Fitting a nanobody to a helical patch on an ABC transporter ATP-binding protein

How does a binder grip a surface rich in charged side chains that are already comfortable in water? This site on a bacterial ABC transporter ATP-binding protein is mostly helical, with arginines, aspartates and glutamates mixed among nonpolar residues. Covering a polar group costs it water, and new contacts must repay that cost.

All structures here are computed rather than measured, and each effect on binding is likewise a prediction drawn from the modelled interface.

Target sequence: MSPHTSVLTLDEVSIEFGGITALDGVTFDVRAGQICGLIGPNGAGKTTLFNCITRIYQPSGGRITWKGDDLLKVRPHALASAGIARTFQNLALFGGMTVFENTMAGGSSVKGGKRQMRDRAWALIERLELVDVADHHAAGLPFGTLKRVELARALMSEPQLLLLDEPAGGLTHSEVKELGDLIVSLRDEFGFAALLVEHHMGLVLGISDHVVALDFGHKIFEGTPAEVKDNPAVVAAYLGRAA

Starting nanobody sequence: QVQLQESGGGLVQAGGSLRLSCAASGRSILLYIMGWYRQAPGKEREFVATILSQGSADYADSVKGRFTISRDNAKNTVYLQMNSLKPEDTAVYYCAALSIFVLPESFRNPANIAYWGQGTQVTVSS

A model of the two together, with the target as the first chain:
């Protein structure tokens, strides 16, 4: 798919909870192969927007289009079949299952025989440097290793959009850099687009092709990482919340 | 982009053996289904063998038991060991690649192949 083609479009997306506006006319798109960062201070609407895209919340107004079709008609359980994979949030690995078994679970919605699904799982385990722990239970593995297992599971369905919900959580600064480099290399190999939600700018500024900043439920800026980093409205939004 | 280069072809007597190699560059073959096709003069390309990322293989009926496909992902190389060669095995042999995300059965249709090598000639004399 062309890198200029929009694959995910939000058009005037709004949602209210009990008369309180959580999103107010949010408009942006994610293009094919693009890593798009979604940033803003706590309470800016990032989680609410992500939950609208993942179909946990139904927007009060606006449209969300996925590959030309109305995403608001897709139920949460059908996201994987539509080419959307989510990871890193409370989609915790099955701790009593092995790394291999957790990886295989990501292919449950994919048509194909056991032979090719096992082959795919092992290829992804090898790509993500998980061979040495493949037969270990996921419970008790280091957080950095668990992040790689979550990526292996998510990639089993060959997603066209990968939703990265605060992937840096629990990682040291050096581990965040390693994860960022890994995400970029996987995007280059697999061609997926990504939407990355973080409140710490380091990962977002390091790997995003495009950044959207929210405050008080609406988009306050969008641009390259360099443009967003220096944008007065973005800086003010983060400083204002400290007050 | 995966670039594929075959080698090891040549002239051999019936009953003899040859080993073809396919060196890949540009990307790792780890995430690709690999395989071989062949084309005799005046004929369409014919499936020979396929091998999944972790070594599971399938063969055309005409070569089963005589040919063995293998791969070394660390060396980015695929091999075809051809034993008990017959004059009807004479063809240009092509290395081919297809994403692991496509069903392996799709390898059997040449229209589905993502990347082709340039080919190496195998001639089996009687």
């Amino acid at each position: 798919m062309s890198p200029h083609t929009s694959v995910l479009t939000l058009d005037e997306v709004s949602i209210e909870f009990g008369g309180i506006t959580a999103l107010d006319g949010v408009t942006f798109d994610v293009r094919a192969g693009q890593i798009c960062g979604l940033i803003g201070p706590n309470g800016a609407g990032k989680t609410t927007l992500f939950n609208c895209i993942t179909r946990i919340y139904q927007p009060s107004g606006g449209r969300i289009t996925w590959k030309g079709d109305d995403l608001l008609k897709v139920r949460p359980h059908a996201l994987a079949s539509a080419g959307i994979a989510r990871t890193f949030q409370n989609l915790a690995l099955f701790g009593g299952m092995t790394v291999f078994e957790n990886t295989m679970a990501g292919g449950s919605s994919v048509k194909g025989g056991k032979r090719q699904m096992r082959d795919r799982a092992w290829a992804l385990i090898e790509r993500l440097e998980l061979v040495d722990v493949a037969d270990h239970h996921a419970a008790g593995l280091p957080f950095g290793t668990l992040k790689r297992v979550e990526l292996a599971r998510a990639l089993m369905s060959e997603p066209q959009l990968l939703l990265l919900d605060e992937p840096a959580g629990g990682l040291t600064h050096s581990e965040v850099k390693e994860l960022g480099d890994l995400i970029v290399s996987l995007r280059d190999e697999f061609g997926f687009a990504a939407l990355l939600v973080e409140h710490h700018m380091g990962l977002v500024l390091g790997i995003s092709d495009h950044v959207v900043a929210l405050d008080f439920g609406h988009k306050i800026f969008e641009g390259t990482p360099a443009e967003v980093k220096d944008n007065p409205a973005v800086v003010a939004a983060y400083l204002g919340r400290a007050a | 982009q995966v670039q594929l280069q075959e080698s090891g072809g040549g002239l051999v007597q019936a009953g003899g053996s040859l080993r073809l190699s396919c060196a890949a560059s540009g990307r790792s073959i780890l995430l690709y289904i690999m395989g071989w096709y062949r084309q005799a003069p005046g004929k369409e390309r014919e499936f020979v063998a396929t091998i999944l990322s972790q070594g599971s293989a399938d063969y055309a009926d005409s070569v089963k038991g005589r040919f063995t496909i293998s791969r070394d992902n660390a060396k980015n190389t695929v091999y075809l060991q051809m034993n008990s060669l017959k004059p009807e095995d004479t063809a240009v042999y092509y290395c081919a690649a297809l994403s692991i995300f496509v069903l392996p059965e799709s390898f059997r249709n040449p229209a589905n192949i993502a990347y082709w090598g340039q080919g190496t000639q195998v001639t089996v004399s009687s």

Numbering runs sequentially along each chain and follows no antibody scheme. Every mutation lies in one of the nanobody's binding loops, CDR1 to CDR3, and each variant is made from and compared with the best design so far.

Is predicted binding gained or reduced with Leu31Met/Leu103Pro? Gained. In CDR1, Leu31 rests against the target's Ala123 and Phe190, and the longer, more flexible methionine keeps both while also reaching target Leu124. In CDR3, Leu103 only grazes target Lys111, Gly112 and Gln116, and proline grazes Gln116 alone. Nearby, the backbone of binder Phe101 gains a hydrogen bond to target Arg120. Fuller nonpolar packing, a stiffer loop or both could be responsible. Both mutations are carried forward.

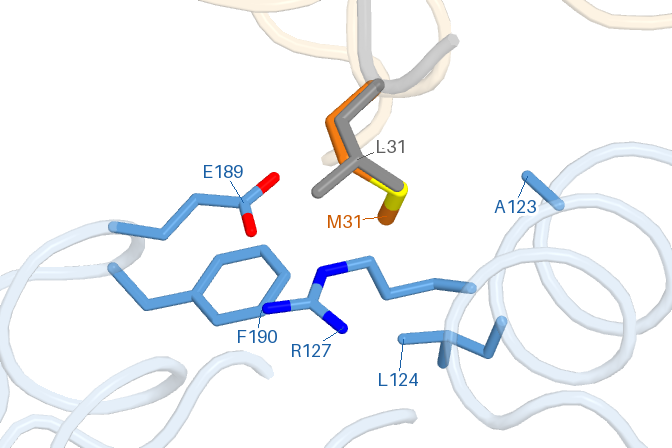
Leu31Met beside target Ala123, Leu124 and Phe190, with the old side chain in gray, the new one in orange and target residues in blue. Only one of the repeated predictions is pictured each time, with dashes for its possible hydrogen bonds; the discussion ignores those that don't recur across predictions.

Is Pro103Tyr expected to help binding, hinder it, or neither? It is a large hindrance in the model. Tyrosine brushes target Gly112 and Gly113 as well as Gln116 but settles against none of them, and binder Phe101 loses its backbone hydrogen bond to target Arg120. That bond appears with proline and with neither leucine nor tyrosine, suggesting that proline's restricted backbone helps shape CDR3. Pro103 stays.

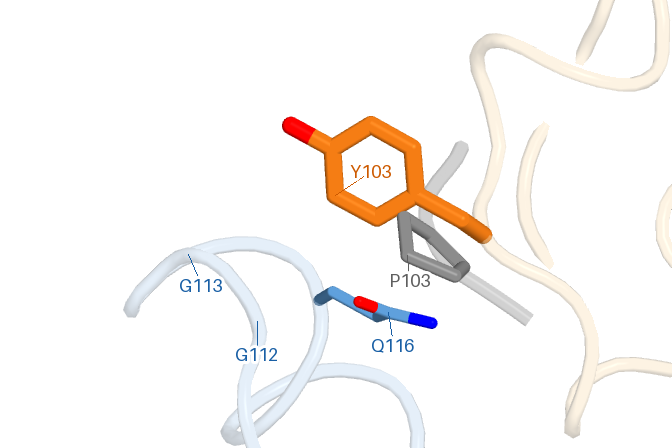
Pro103Tyr with target Gly112, Gly113 and Gln116.

Is Gln54Asn bad news for binding? Yes, predicted binding suffers badly. In CDR2, Gln54 lies against target Asp119 and Trp122 and makes a backbone hydrogen bond to Asp119. With asparagine the nanobody adopts a different pose, in which this residue merely skims target Gln116. The amide is retained but sits one carbon closer to the backbone, so reach may be what matters. Gln54 is kept.

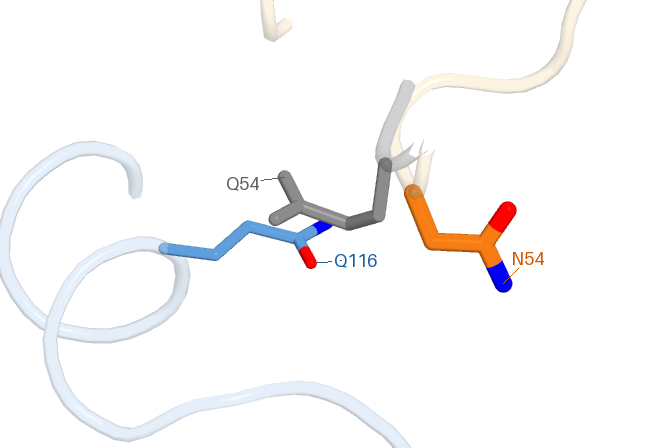
Gln54Asn near target Gln116, with the old binder laid onto the new pose.

Does Leu30Glu leave predicted binding increased, decreased or unchanged? Greatly decreased. Leu30 in CDR1 nestles against target Ala123, Glu126 and Arg127, whereas the variant cannot be placed on the target with confidence. A glutamate might seem a good partner for that arginine, but it would probably bring a partly buried charge close to the target's own glutamate. Leucine remains.

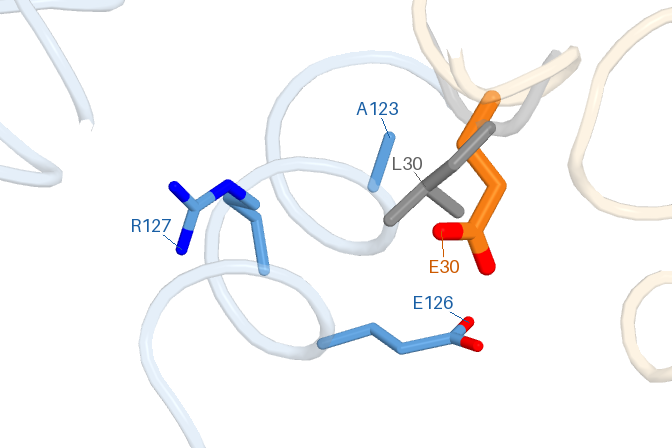
Leu30Glu laid onto the earlier design's pose, beside target Ala123, Glu126 and Arg127.

For binding to the target, is Ser56Asp an upgrade or a downgrade? A predicted upgrade. Ser56 in CDR2 makes a hydrogen bond to target Arg115, while aspartate lies against that arginine and forms a salt bridge. Binder Asp58 already pairs with the same residue, so the arginine appears able to engage a second carboxylate. Asp56 joins Met31 and Pro103 in the best design so far.

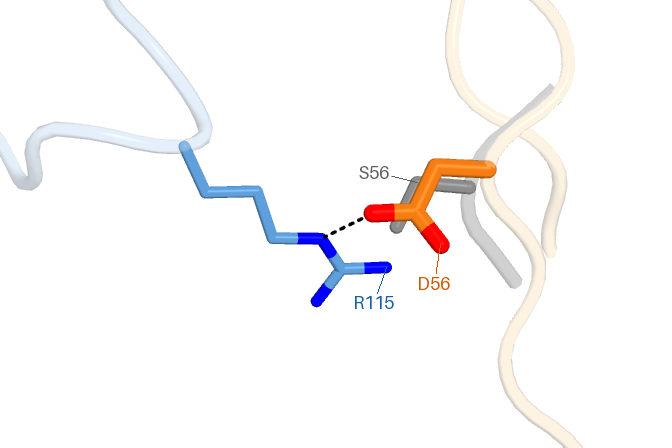
Ser56Asp with target Arg115.

Is binding gained or reduced with Leu30Asp/Ile100Glu? Sharply reduced, by the prediction. Beforehand, Leu30 covers target Ala123, Glu126 and Arg127, while Ile100 in CDR3 leans on target Arg120 and makes a backbone hydrogen bond to target Gln116. The variant has no reliable pose, so its contacts cannot be read and the blame cannot be divided. An arginine has a hydrocarbon stem as well as a charged tip, which may be why these two arginines accept nonpolar neighbors. Neither mutation is kept.

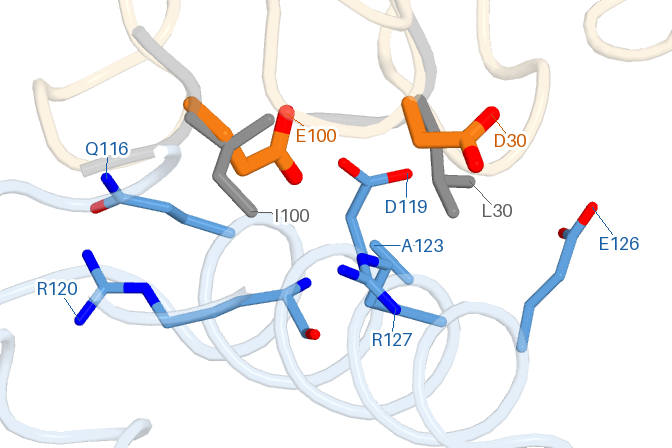
Leu30Asp/Ile100Glu laid onto the earlier design's pose, with target Gln116, Arg120, Ala123, Glu126 and Arg127.

What is the verdict on Leu30Phe/Met31Asn: a help, a hindrance, or neither? A severe hindrance to predicted binding. Leu30 and Met31 together cover target Ala123, Leu124, Glu126, Arg127 and Phe190, and once they are replaced the nanobody's placement becomes uncertain. A rigid ring may fit poorly at position 30, and a short polar amide seems ill suited to the nonpolar patch under position 31, though either could dominate. The pair is discarded.

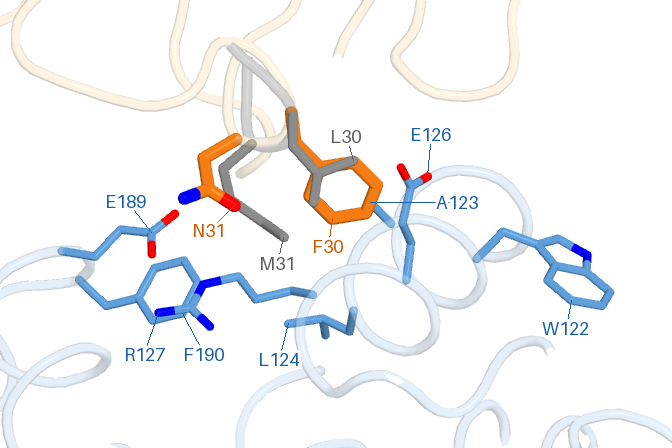
Leu30Phe/Met31Asn laid onto the earlier design's pose, with target Ala123, Leu124, Glu126, Arg127 and Phe190.

Does Phe101Trp spell trouble for binding? No, predicted binding is about the same. Phe101 in CDR3 sits against target Arg120, Glu158 and Phe190. Tryptophan keeps the first two and trades the third for target Leu155. The site seems to accommodate either aromatic side chain without rewarding the larger one, and the best design so far retains phenylalanine.

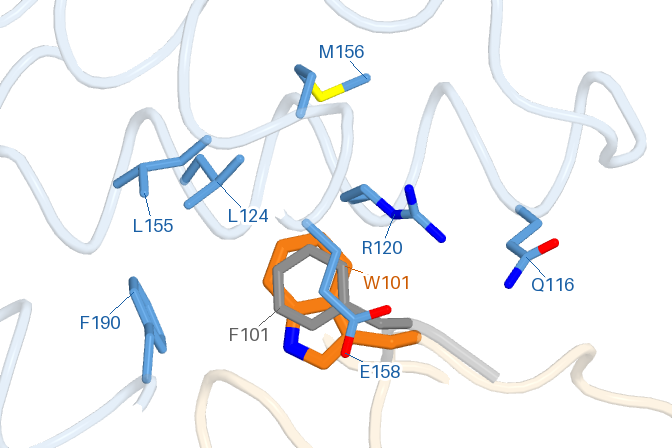
Phe101Trp among target Arg120, Leu155, Glu158 and Phe190.

With Pro104Ile, is computed binding increased, decreased or unchanged? Increased. Both residues rest on target Gln116, but isoleucine adds a backbone hydrogen bond to it. Proline lacks a backbone NH and restricts the chain, so replacing it plausibly frees this part of CDR3 to make the bond. Elsewhere, binder Leu52 gains contact with target Gln116, while binder Gln54 loses a hydrogen bond to target Glu126. Ile104 is carried forward.

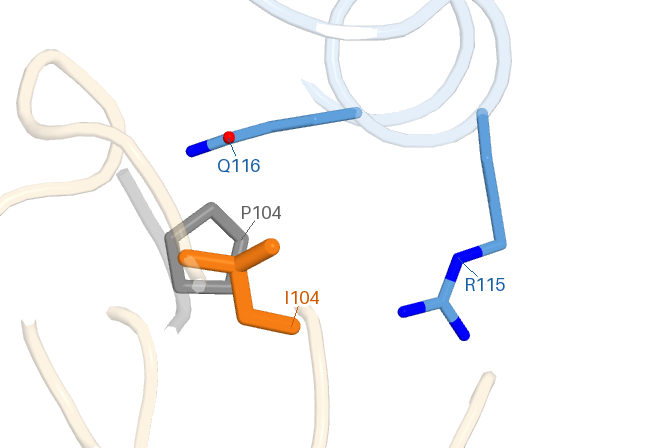
Pro104Ile with target Arg115 and Gln116.

Is the Ile33His variant an upgrade or a downgrade? A steep downgrade in modelled binding. Ile33 in CDR1 makes only glancing contact with target Gln116. Histidine has no consistent target contact, and the nanobody sits in a different pose. Direct contacts do not explain so large a loss, although isoleucine may support the nanobody's own loops. Ile33 stays.

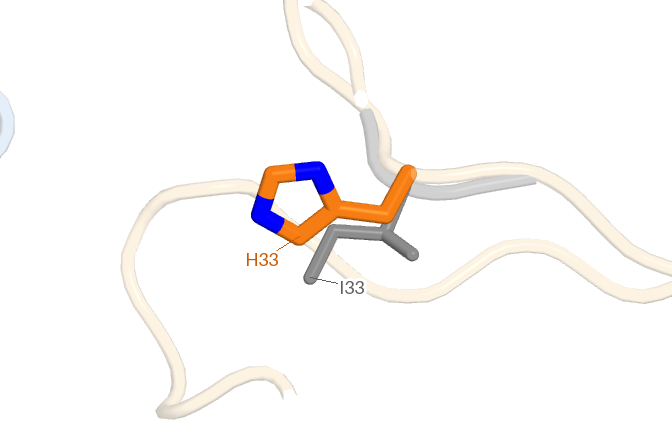
Ile33His, with the old binder laid onto the new pose and no target residue close enough to be drawn.

Does Leu30Gly/Ile100Leu raise or lower predicted binding? It lowers it. Glycine gives up Leu30's packing against target Ala123, Glu126 and Arg127, leaving a faint touch on the alanine. Leu100 preserves isoleucine's backbone hydrogen bonds to target Gln116 and Arg120, along with its packing against the arginine. Binder Gln54 regains its bond to target Glu126 and binder Phe101 reaches target Met156, but binder Ile104 stops resting on target Gln116. The missing side chain at position 30 is the likelier cause, though this variant does not isolate it. Both mutations are dropped.

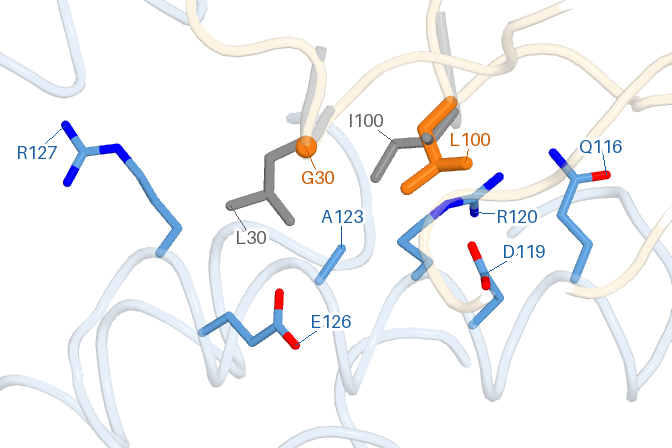
Leu30Gly/Ile100Leu with target Gln116, Arg120, Ala123, Glu126 and Arg127.

Is Gln54Arg a help, a hindrance, or neither? A hindrance, as computed. Arginine keeps the backbone hydrogen bond to target Asp119 and the contact with target Trp122, but it no longer packs against the aspartate and forms no salt bridge despite the acids nearby. Together with the asparagine result, this suggests that glutamine's intermediate length suits the space. Gln54 remains.

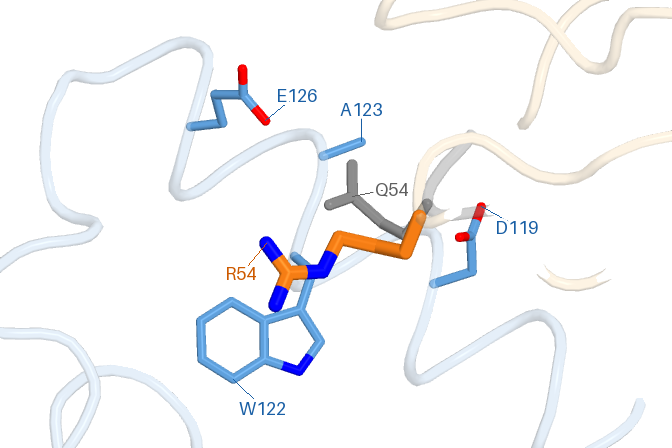
Gln54Arg with target Asp119, Trp122, Ala123 and Glu126.

Is Leu30Phe/Ile33Met bad news for binding? Yes, predicted binding falls a long way. Phe30 keeps leucine's contacts with target Ala123 and Arg127 but loses Glu126, while Met33, like isoleucine, hardly meets target Gln116. Farther off, binder Leu52 loses its packing against target Arg115 and Gln116, and binder Ile104 loses its packing against the latter. The fit seems to loosen across the loops, and either mutation could be the cause. Neither is adopted.

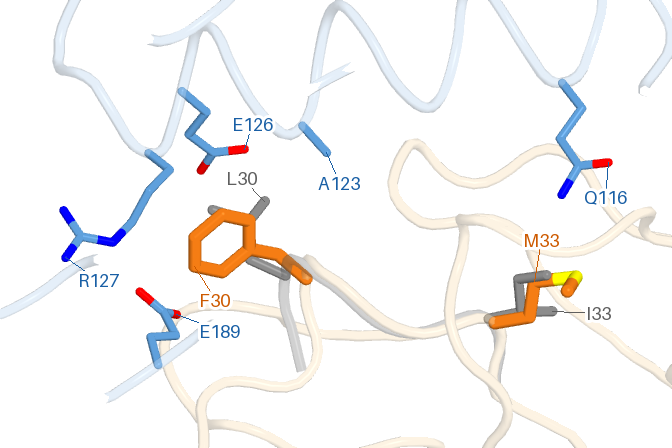
Leu30Phe/Ile33Met with target Gln116, Ala123, Glu126 and Arg127.

Is binding expected to be increased, decreased or unchanged by Arg27Pro? Essentially unchanged in the model. Arg27 in CDR1 makes hydrogen bonds to the backbone of target Asp188 and Glu189 and lies against Glu189, whereas proline makes no lasting target contact. Those bonds may be worth little more than the bonds to water that they replace. With no gain from the mutation, Arg27 stays.

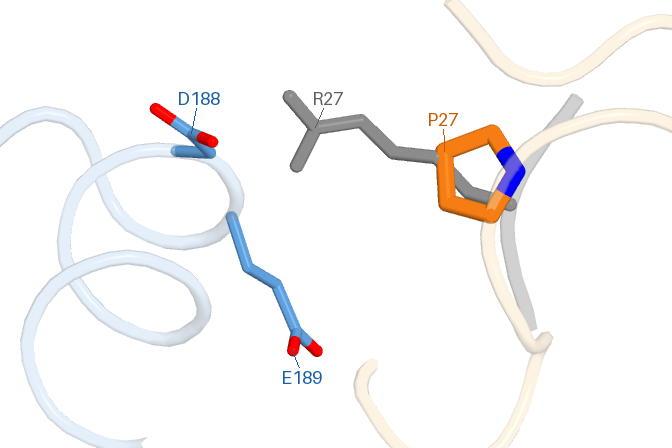
Arg27Pro with target Asp188 and Glu189.

The best design overall is Leu31Met/Ser56Asp/Leu103Pro/Pro104Ile. Its predicted binding is far better than that of the starting nanobody, and its interface is modelled with confidence.

Its sequence: QVQLQESGGGLVQAGGSLRLSCAASGRSILMYIMGWYRQAPGKEREFVATILSQGDADYADSVKGRFTISRDNAKNTVYLQMNSLKPEDTAVYYCAALSIFVPIESFRNPANIAYWGQGTQVTVSS

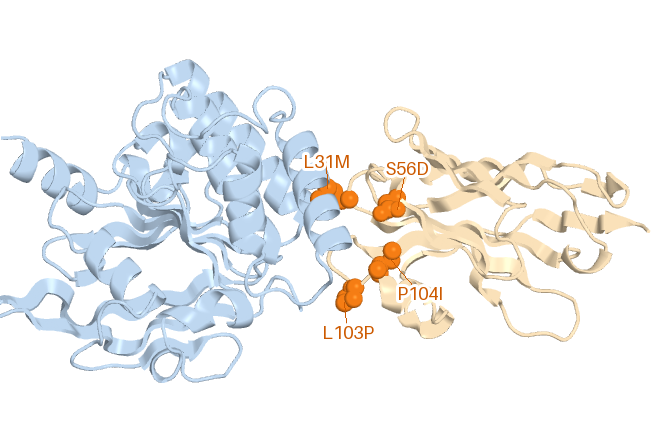
The whole final complex, with the target in pale blue, the binder in pale orange and the side chains that differ from the start as orange spheres.

What, then, does this target want from a binder? In CDR1, the predictions favor medium-sized nonpolar side chains: Leu30 against target Ala123, Glu126 and Arg127, and Met31 reaching target Leu124 and Phe190. In CDR2, they favor the carboxylates of Asp56 and Asp58 around target Arg115, with Gln54 against target Asp119 and Trp122. In CDR3, they favor an aliphatic residue at 100 and an aromatic one at 101 beside target Arg120, plus backbone hydrogen bonds to target Gln116 and Arg120. Among the variants tried, that loop does best with proline at 103 and isoleucine at 104.

The predictions argue against an acid at binder position 30, asparagine or arginine at 54, histidine at 33 and tyrosine at 103. Glycine or phenylalanine at 30, asparagine at 31, methionine at 33 and glutamate at 100 are also suspect, though each appears only alongside another mutation. Visible contact is an imperfect guide: the modelled interface tolerates losing the hydrogen bonds of binder Arg27, yet is sensitive to replacing Ile33 or Pro103, which scarcely reach the target.